Substitutions in a minibinder directed at a Fusobacterium MipA/OmpV family protein

The target is a MipA/OmpV family protein from Fusobacterium nucleatum subsp. polymorphum. Its site comprises strand edges near both ends of the chain, a sheet surface that includes Tyr145 and Tyr159, and loops around Ile32 and Ile174.

Target sequence: MYLEGTEIGAKFIDTERFDTSVFFELQDGHYIKPSKMDSGYRTIKKRKFQQTFGLKADVRLDELSKNLTFSPYFSVGNRGTQTGASLSYLYMPAENIIISPLISTKYLSKKYTDYYFGVDRDELGGNITNEYNPDGAFEFGAGLYGEYYFTKHISALAYVNMSRYSSEVRKSPITEDRIITNVGAGLKYTF

Starting binder sequence: MSEKKDKKVKVSTFPAIIIDDDGEIYFLLFVASQAGPLYKYDEADPLPAFKFLLRYVRKVSKRRR

Predicted starting complex, target first:
Amino acid sequence: MYLEGTEIGAKFIDTERFDTSVFFELQDGHYIKPSKMDSGYRTIKKRKFQQTFGLKADVRLDELSKNLTFSPYFSVGNRGTQTGASLSYLYMPAENIIISPLISTKYLSKKYTDYYFGVDRDELGGNITNEYNPDGAFEFGAGLYGEYYFTKHISALAYVNMSRYSSEVRKSPITEDRIITNVGAGLKYTF
Amino acid sequence: MSEKKDKKVKVSTFPAIIIDDDGEIYFLLFVASQAGPLYKYDEADPLPAFKFLLRYVRKVSKRRR
């Protein structure tokens, strides 16, 4: 069994070429309080995280390129279904240095997009003038991860990720039409 | 020399633990921020991207071994 933040799971297939896991995620989606919306957008209902169950795999594509991994997943939850995949590359220019680019895509079911990005009649007010009933949507992402080991136990890491949703999300009255950029840095201790 | 954002640049701290299937344990302490948040929202919400990073860390650490 593994623990990964708010996700728990277990491998049930484990070969040299791929592994497959079942998983349960406690905090999928978005947590959006009306009081924290920009002025004019506070008439919405709260959006809450969902719990999901799913399957995921890591497929090592060594025949195409060494250190290339394809990682598909599928999950279902009370606020909808999603499926996606990523393609990542592991580059180790030295024993203590990791550089790993990644690209990803996911599809969000209509139930998911309707809950998180839709607007019902009773949420109208201020700057929100129309109901919105989106269909399913995509998110596309690209990222870069770096890690430096000071010792076998202590490392520093950093990442940057950029993503964009398809028009079904971007056209929602309560979301922005933009690229979302996330950055982070930290320390990792390996026991 | 860095470009300043006008406002709403928020930095969040994320402690996390990862326990891999083989019993390896990682403790992480991150700071993270988000530019261009998805919602018309007063604060950035980097949590989904942070969870994606945790998968990334476990995947990379496993493949390195």

The 65-residue binder pairs its first strand with target Leu3 and Gly5, and its second with the stretch from target Thr181 to Phe191. A loop then meets the target's loops, and a helix lies along the sheet. All structures and outcomes here come from computation, and none has been measured. Each variant is compared with the reference, the best design so far, which is initially the starting binder. Substitutions always refer to binder residues.

1. Phe27→Leu + Ala35→Ile leaves predicted binding about the same, and the reference stands. Both second-strand positions keep their backbone hydrogen bonds, to target Tyr189 and Thr181 respectively. Leu27 adds contact with target Phe191, and Ile35 with target Val183. Backbone pairing does not depend on a particular side chain, which may explain the tolerance.

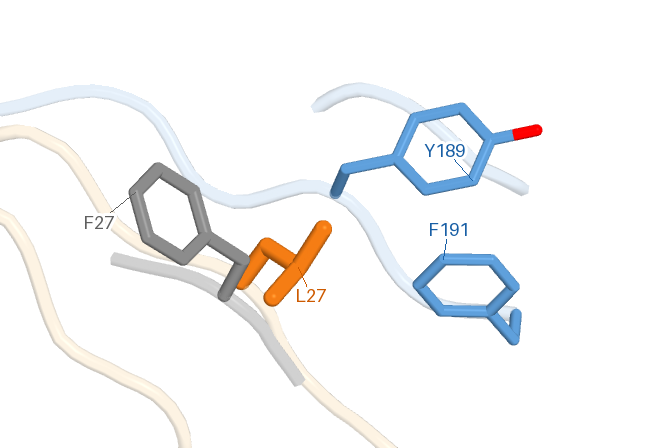
Phe27→Leu beside target Tyr189 and Phe191, with the old side chain in gray, the new one in orange and target residues in blue. In every panel, a dashed line is a polar contact in that particular model; the text follows the consensus of the predictions, so the two can differ.

2. Ser33→Ala + Leu38→Pro + Arg55→Lys is computed to be neutral and is not retained. Ala33 preserves strand pairing with target Val183. In the loop, Pro38 still meets target Tyr165 and Ile180 but gives up leucine's contacts with target Phe117 and Thr175. In the helix, Lys55 keeps the salt bridge to target Glu7 and adds one to target Glu4, so gains and losses may offset.

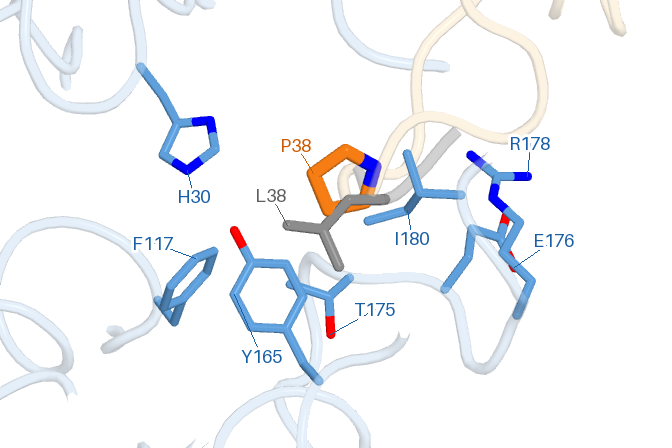
Leu38→Pro among target Phe117, Tyr165, Thr175 and Ile180.

3. With Tyr26→Lys + Gln34→Leu, predicted binding is weaker, so the reference is unchanged. Lys26 lies against target Lys188 and Thr190 as tyrosine does, but brings a positive charge near another lysine. Leu34, also in the second strand, cannot make glutamine's hydrogen bond to target Asn182 and loses contact with target Ile180. Either change could be responsible.

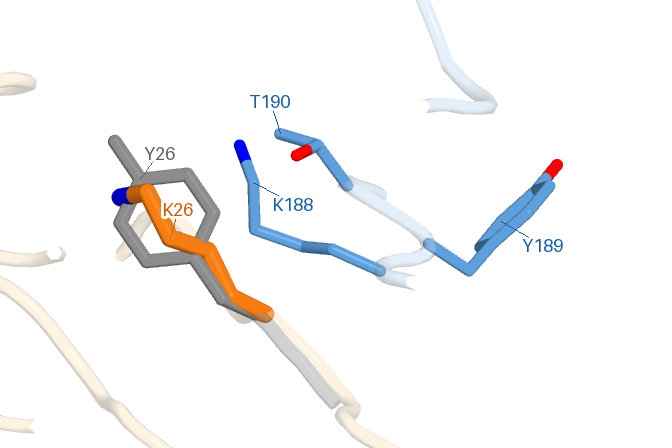
Tyr26→Lys next to target Lys188 and Thr190.

4. Lys8→Leu + Lys40→Arg + Ala49→Val is computed to be unfavorable and is discarded. Position 8 has no persistent target contact with either residue. In the loop, Arg40 keeps the salt bridge to target Glu176 and adds hydrogen bonds to target Tyr41, Pro173 and Thr175. Val49, in the helix, stays against target Asn182 and reaches target Tyr159. Binder Asp21 loses hydrogen bonds to target Met1 and Tyr2, but the gains at the substituted sites do not explain the decline.

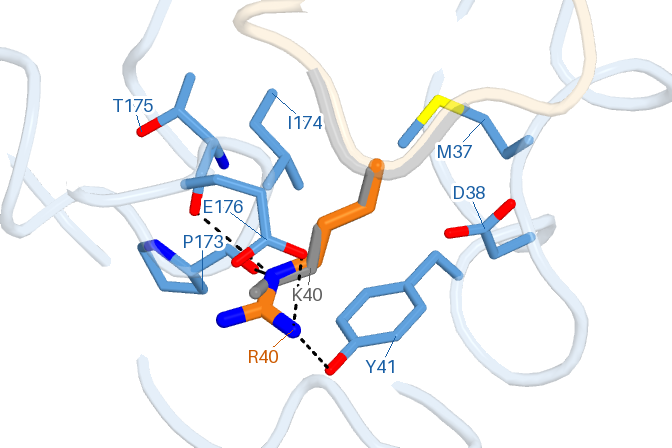
Lys40→Arg near target Asp38, Tyr41, Pro173, Thr175 and Glu176.

5. Tyr41→Ser + Tyr56→Arg gives stronger predicted binding and becomes the reference. In the binder loop, tyrosine touches target Ile32, Lys36 and Met37 and hydrogen-bonds to the backbone of target Lys33. The smaller serine keeps the Met37 contact and bonds to the Lys36 backbone instead. In the helix, Arg56 remains against target Leu102 and Tyr145 but leaves target Ser100. Both positions lose contacts, so the source of the gain is unclear.

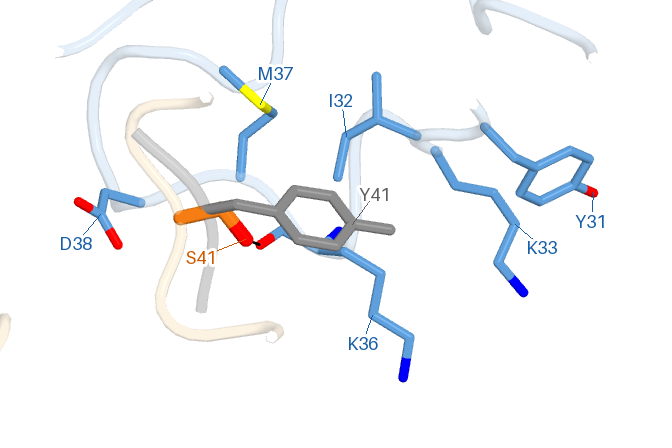
Tyr41→Ser beside target Ile32, Lys33, Lys36 and Met37.

6. Ala35→Ile + Phe52→Gln is computed to be favorable, and both substitutions are carried forward. Ile35 keeps the backbone pairing with target Thr181. In the helix, Phe52 rests against target Leu102, Tyr159 and Asn161, whereas Gln52 hydrogen-bonds to target Tyr159 and Asn182. Binder Arg56 also gains hydrogen bonds to target Ser100. An amide plausibly suits these polar partners better than a phenyl ring, although its effect is not separated from that of Ile35.

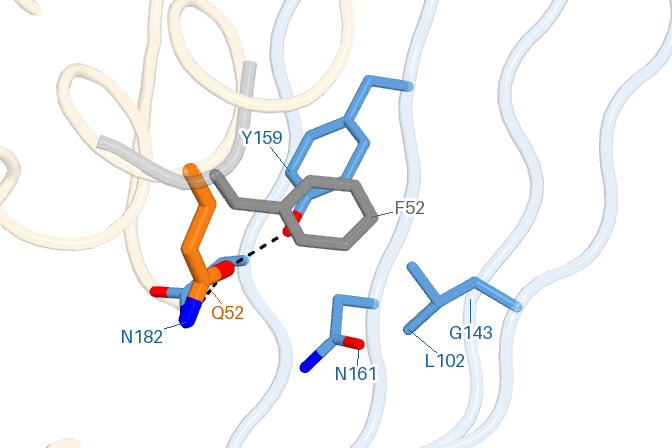
Phe52→Gln among target Leu102, Tyr159, Asn161 and Asn182.

7. For Pro48→Lys + Lys51→His, predicted binding is essentially unchanged, and neither is kept. Early in the helix, Pro48 only grazes target Asn182, while Lys48 hydrogen-bonds to the backbone of target Gly29. His51 replaces lysine's bond to the backbone of target Gln27 with another bond to that residue, and touches target Thr6. The added contacts bring no evident benefit.

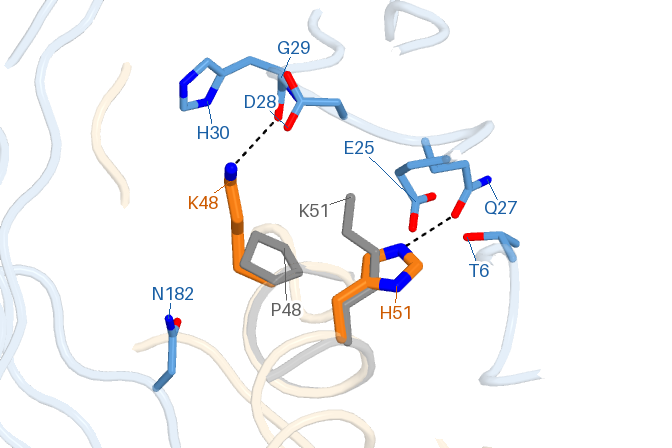
Pro48→Lys and Lys51→His near target Thr6, Gln27, Gly29 and Asn182.

8. Glu24→Tyr + Lys62→Asn makes little difference to predicted binding, and the reference holds. Position 24, in the second strand, is only marginally in contact with the target in either form. In the helix, neutral Asn62 loses lysine's salt bridges to target Asp19 and Asp58 and finds no lasting partner. These charge pairs appear dispensable here, perhaps because water competes for them.

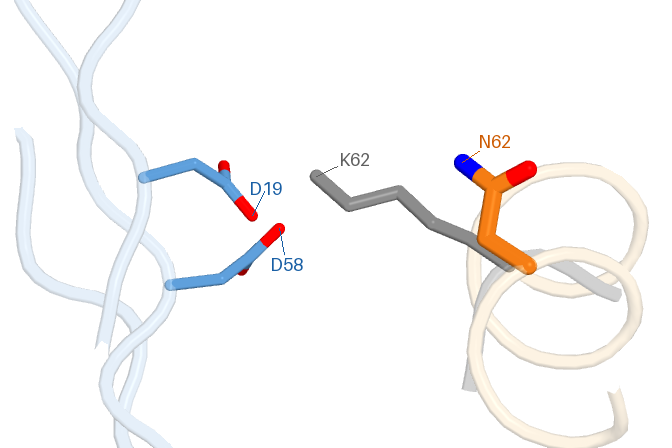
Lys62→Asn opposite target Asp19 and Asp58.

9. Ile19→Leu + Arg56→Phe is computed to be comparable to the reference and is set aside. Leu19 preserves the first strand's backbone pairing and side-chain contact with target Leu3. Phe56 loses arginine's hydrogen bonds to target Ser100, but stays against target Leu102, Tyr145 and Tyr159 and reaches target Gly143. Nonpolar contact may compensate for the lost bonds.

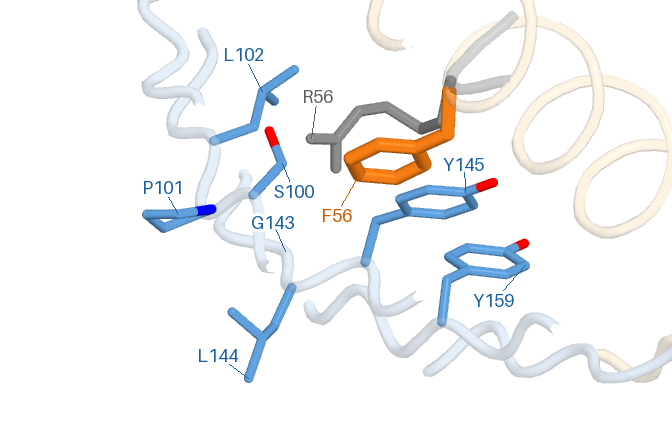
Arg56→Phe among target Ser100, Leu102, Gly143, Tyr145 and Tyr159.

10. Tyr26→Val + Phe30→Gln weakens predicted binding and is not adopted. Val26 still contacts target Lys188 and Thr190, though with a smaller side chain. Further along the strand, Phe30 only brushes target Ala185 and Gly186, while Gln30 hydrogen-bonds to target Tyr159. As in variant 3, the decline accompanies removal of Tyr26. This suggests a role for its broad ring, but neither variant changes it alone.

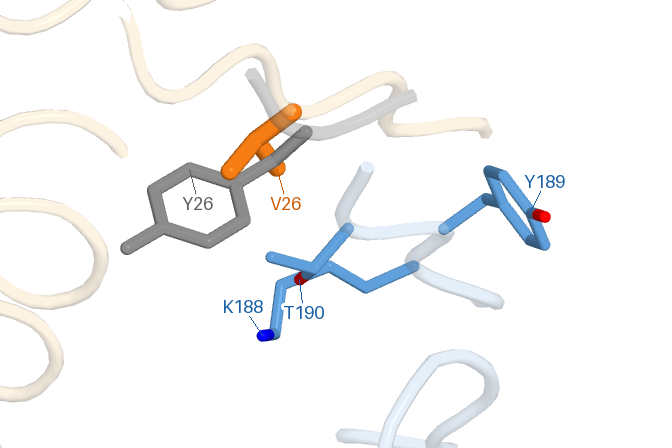
Tyr26→Val next to target Lys188 and Thr190.

11. Under Ser41→Tyr + Phe50→Gln, predicted binding stays level, and the reference is retained. The restored loop tyrosine regains contact with target Ile32 and Lys36, and hydrogen-bonds to the backbone of target Tyr31 rather than Lys36. In the helix, Gln50 loses phenylalanine's contact with target Gly5. Unless these effects cancel, serine is not essential at binder position 41.

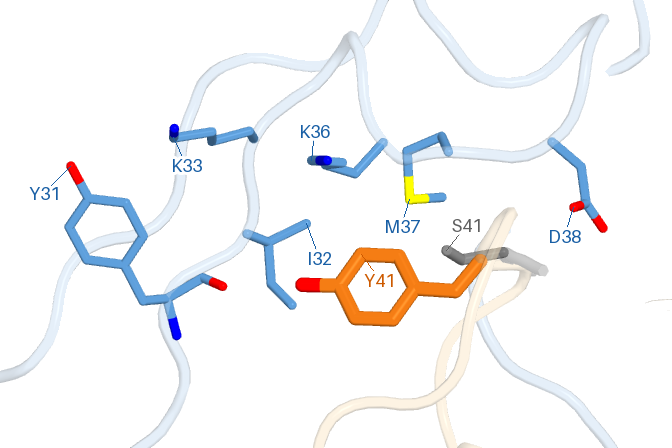
Ser41→Tyr beside target Tyr31, Ile32, Lys36 and Met37.

12. Glu3→Ile + Phe27→Leu + Leu53→Phe is computed to be neither favorable nor unfavorable, and is dropped. Position 3 stays clear of the target. Leu27 keeps its strand pairing but here loses contact with target Phe191. In the helix, Phe53 retains leucine's contacts with target Tyr145, Leu157 and Tyr159 and extends to target Ala158, Gly184 and Ala185. The patch seems to accommodate a larger hydrophobic group without a net gain.

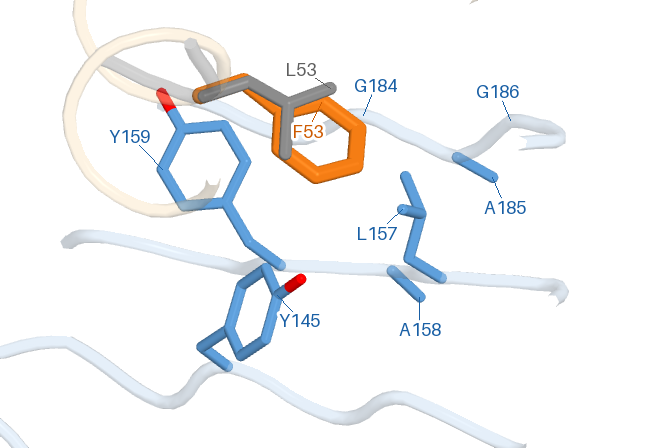
Leu53→Phe against target Tyr145, Leu157, Tyr159, Gly184 and Ala185.

13. Lys59→Gln + Arg64→Ser leaves predicted binding much as before and is not carried forward. Gln59 keeps a hydrogen bond to target Ser71 but loses the bond to target Ser86 and the salt bridge to target Asp58. At the helix end, short Ser64 gives up arginine's hydrogen bonds to target Glu95 and Tyr149 and only skims target Met92 and Ile98. The contacts do not explain why these losses are tolerated.

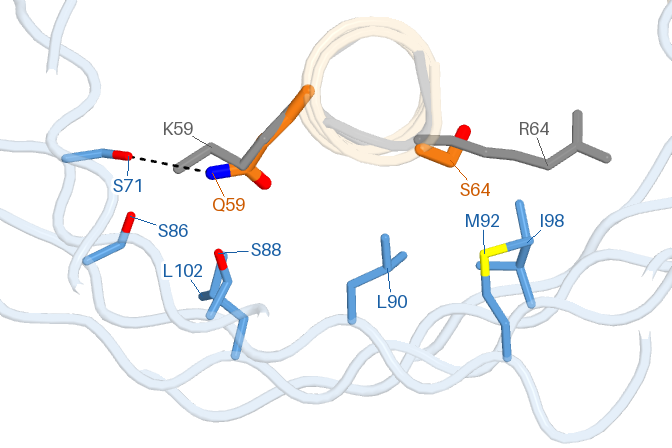
Lys59→Gln and Arg64→Ser near target Ser71, Ser86, Met92 and Ile98.

14. Predicted binding is weaker with Ile17→Leu + Arg58→Leu, so the reference remains. Either residue at first-strand position 17 makes only slight contact with target Leu3 and Gly5. In the helix, Leu58 still touches target Tyr2 and Glu4 and removes a like-charge approach to target Lys56, but cannot form arginine's salt bridge to Glu4. Replacing that acid's partner with a nonpolar group is a plausible cause, though it is not tested alone.

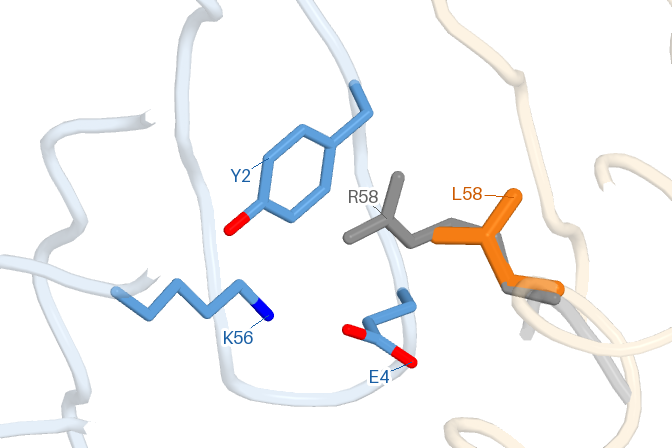
Arg58→Leu beside target Tyr2, Glu4 and Lys56.

15. Leu29→Ile + Ala32→Val + Lys59→Gln is computed to be favorable and becomes the reference. Ile29 keeps its backbone pairing with target Leu187, and Val32, like alanine, lies only loosely against target Val183 and Gly184. Gln59 trades lysine's interactions with target Asp58, Ser71 and Ser86 for a hydrogen bond to target Ser88. Isoleucine and valine are β-branched and may stabilize the second strand. This is an inference, but it fits the lack of gain when Gln59 accompanies Ser64 in variant 13.

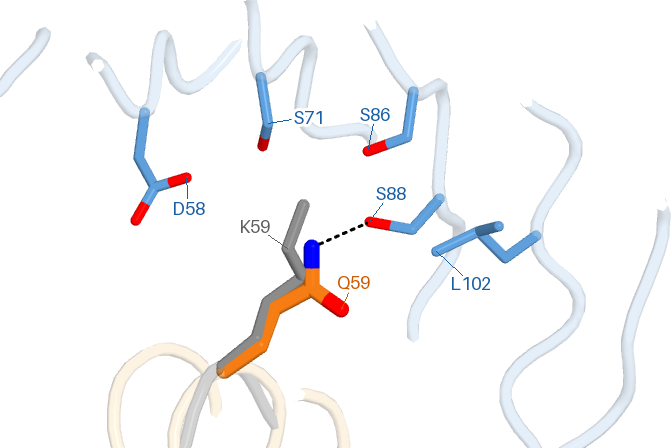
Lys59→Gln among target Asp58, Ser71, Ser86 and Ser88.

The best design is variant 15, which carries Leu29→Ile + Ala32→Val + Ala35→Ile + Tyr41→Ser + Phe52→Gln + Tyr56→Arg + Lys59→Gln. Its predicted binding is far stronger than that of the starting binder, and its interface is modelled with confidence.

Final binder sequence: MSEKKDKKVKVSTFPAIIIDDDGEIYFLIFVVSQIGPLYKSDEADPLPAFKQLLRRVRQVSKRRR

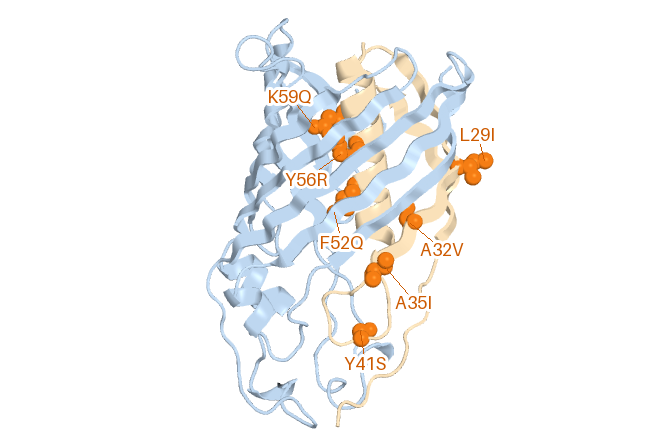
The whole final complex, with the target in pale blue, the binder in pale orange and side chains that differ from the start as orange spheres.

The predictions favor a binder that pairs with both target strand edges, through binder position 19 and the alternating positions from 25 to 35. β-Branched residues at 29, 32 and 35 appear suitable, although none is tested alone. In the best design, binder Leu38 and Tyr39 supply hydrophobic contact around target Phe117, and binder Lys40 pairs with target Glu176. Binder position 41 accepts serine or tyrosine.

Along the helix, the predictions favor an amide at position 52 for target Tyr159 and Asn182, and a positive side chain at 58 for target Glu4. Leucine or phenylalanine fits at 53, and arginine or phenylalanine at 56, both facing target Tyr145. The charges at binder positions 59, 62 and 64 appear less important.

The main changes to avoid are replacing binder Tyr26 with lysine or valine, and placing leucine at 34 or 58, where it removes a polar interaction. The combination Lys8→Leu + Lys40→Arg + Ala49→Val is also disfavored. Each of these cautions rests on substitutions made together, and added contacts alone are a poor guide to predicted binding at this site.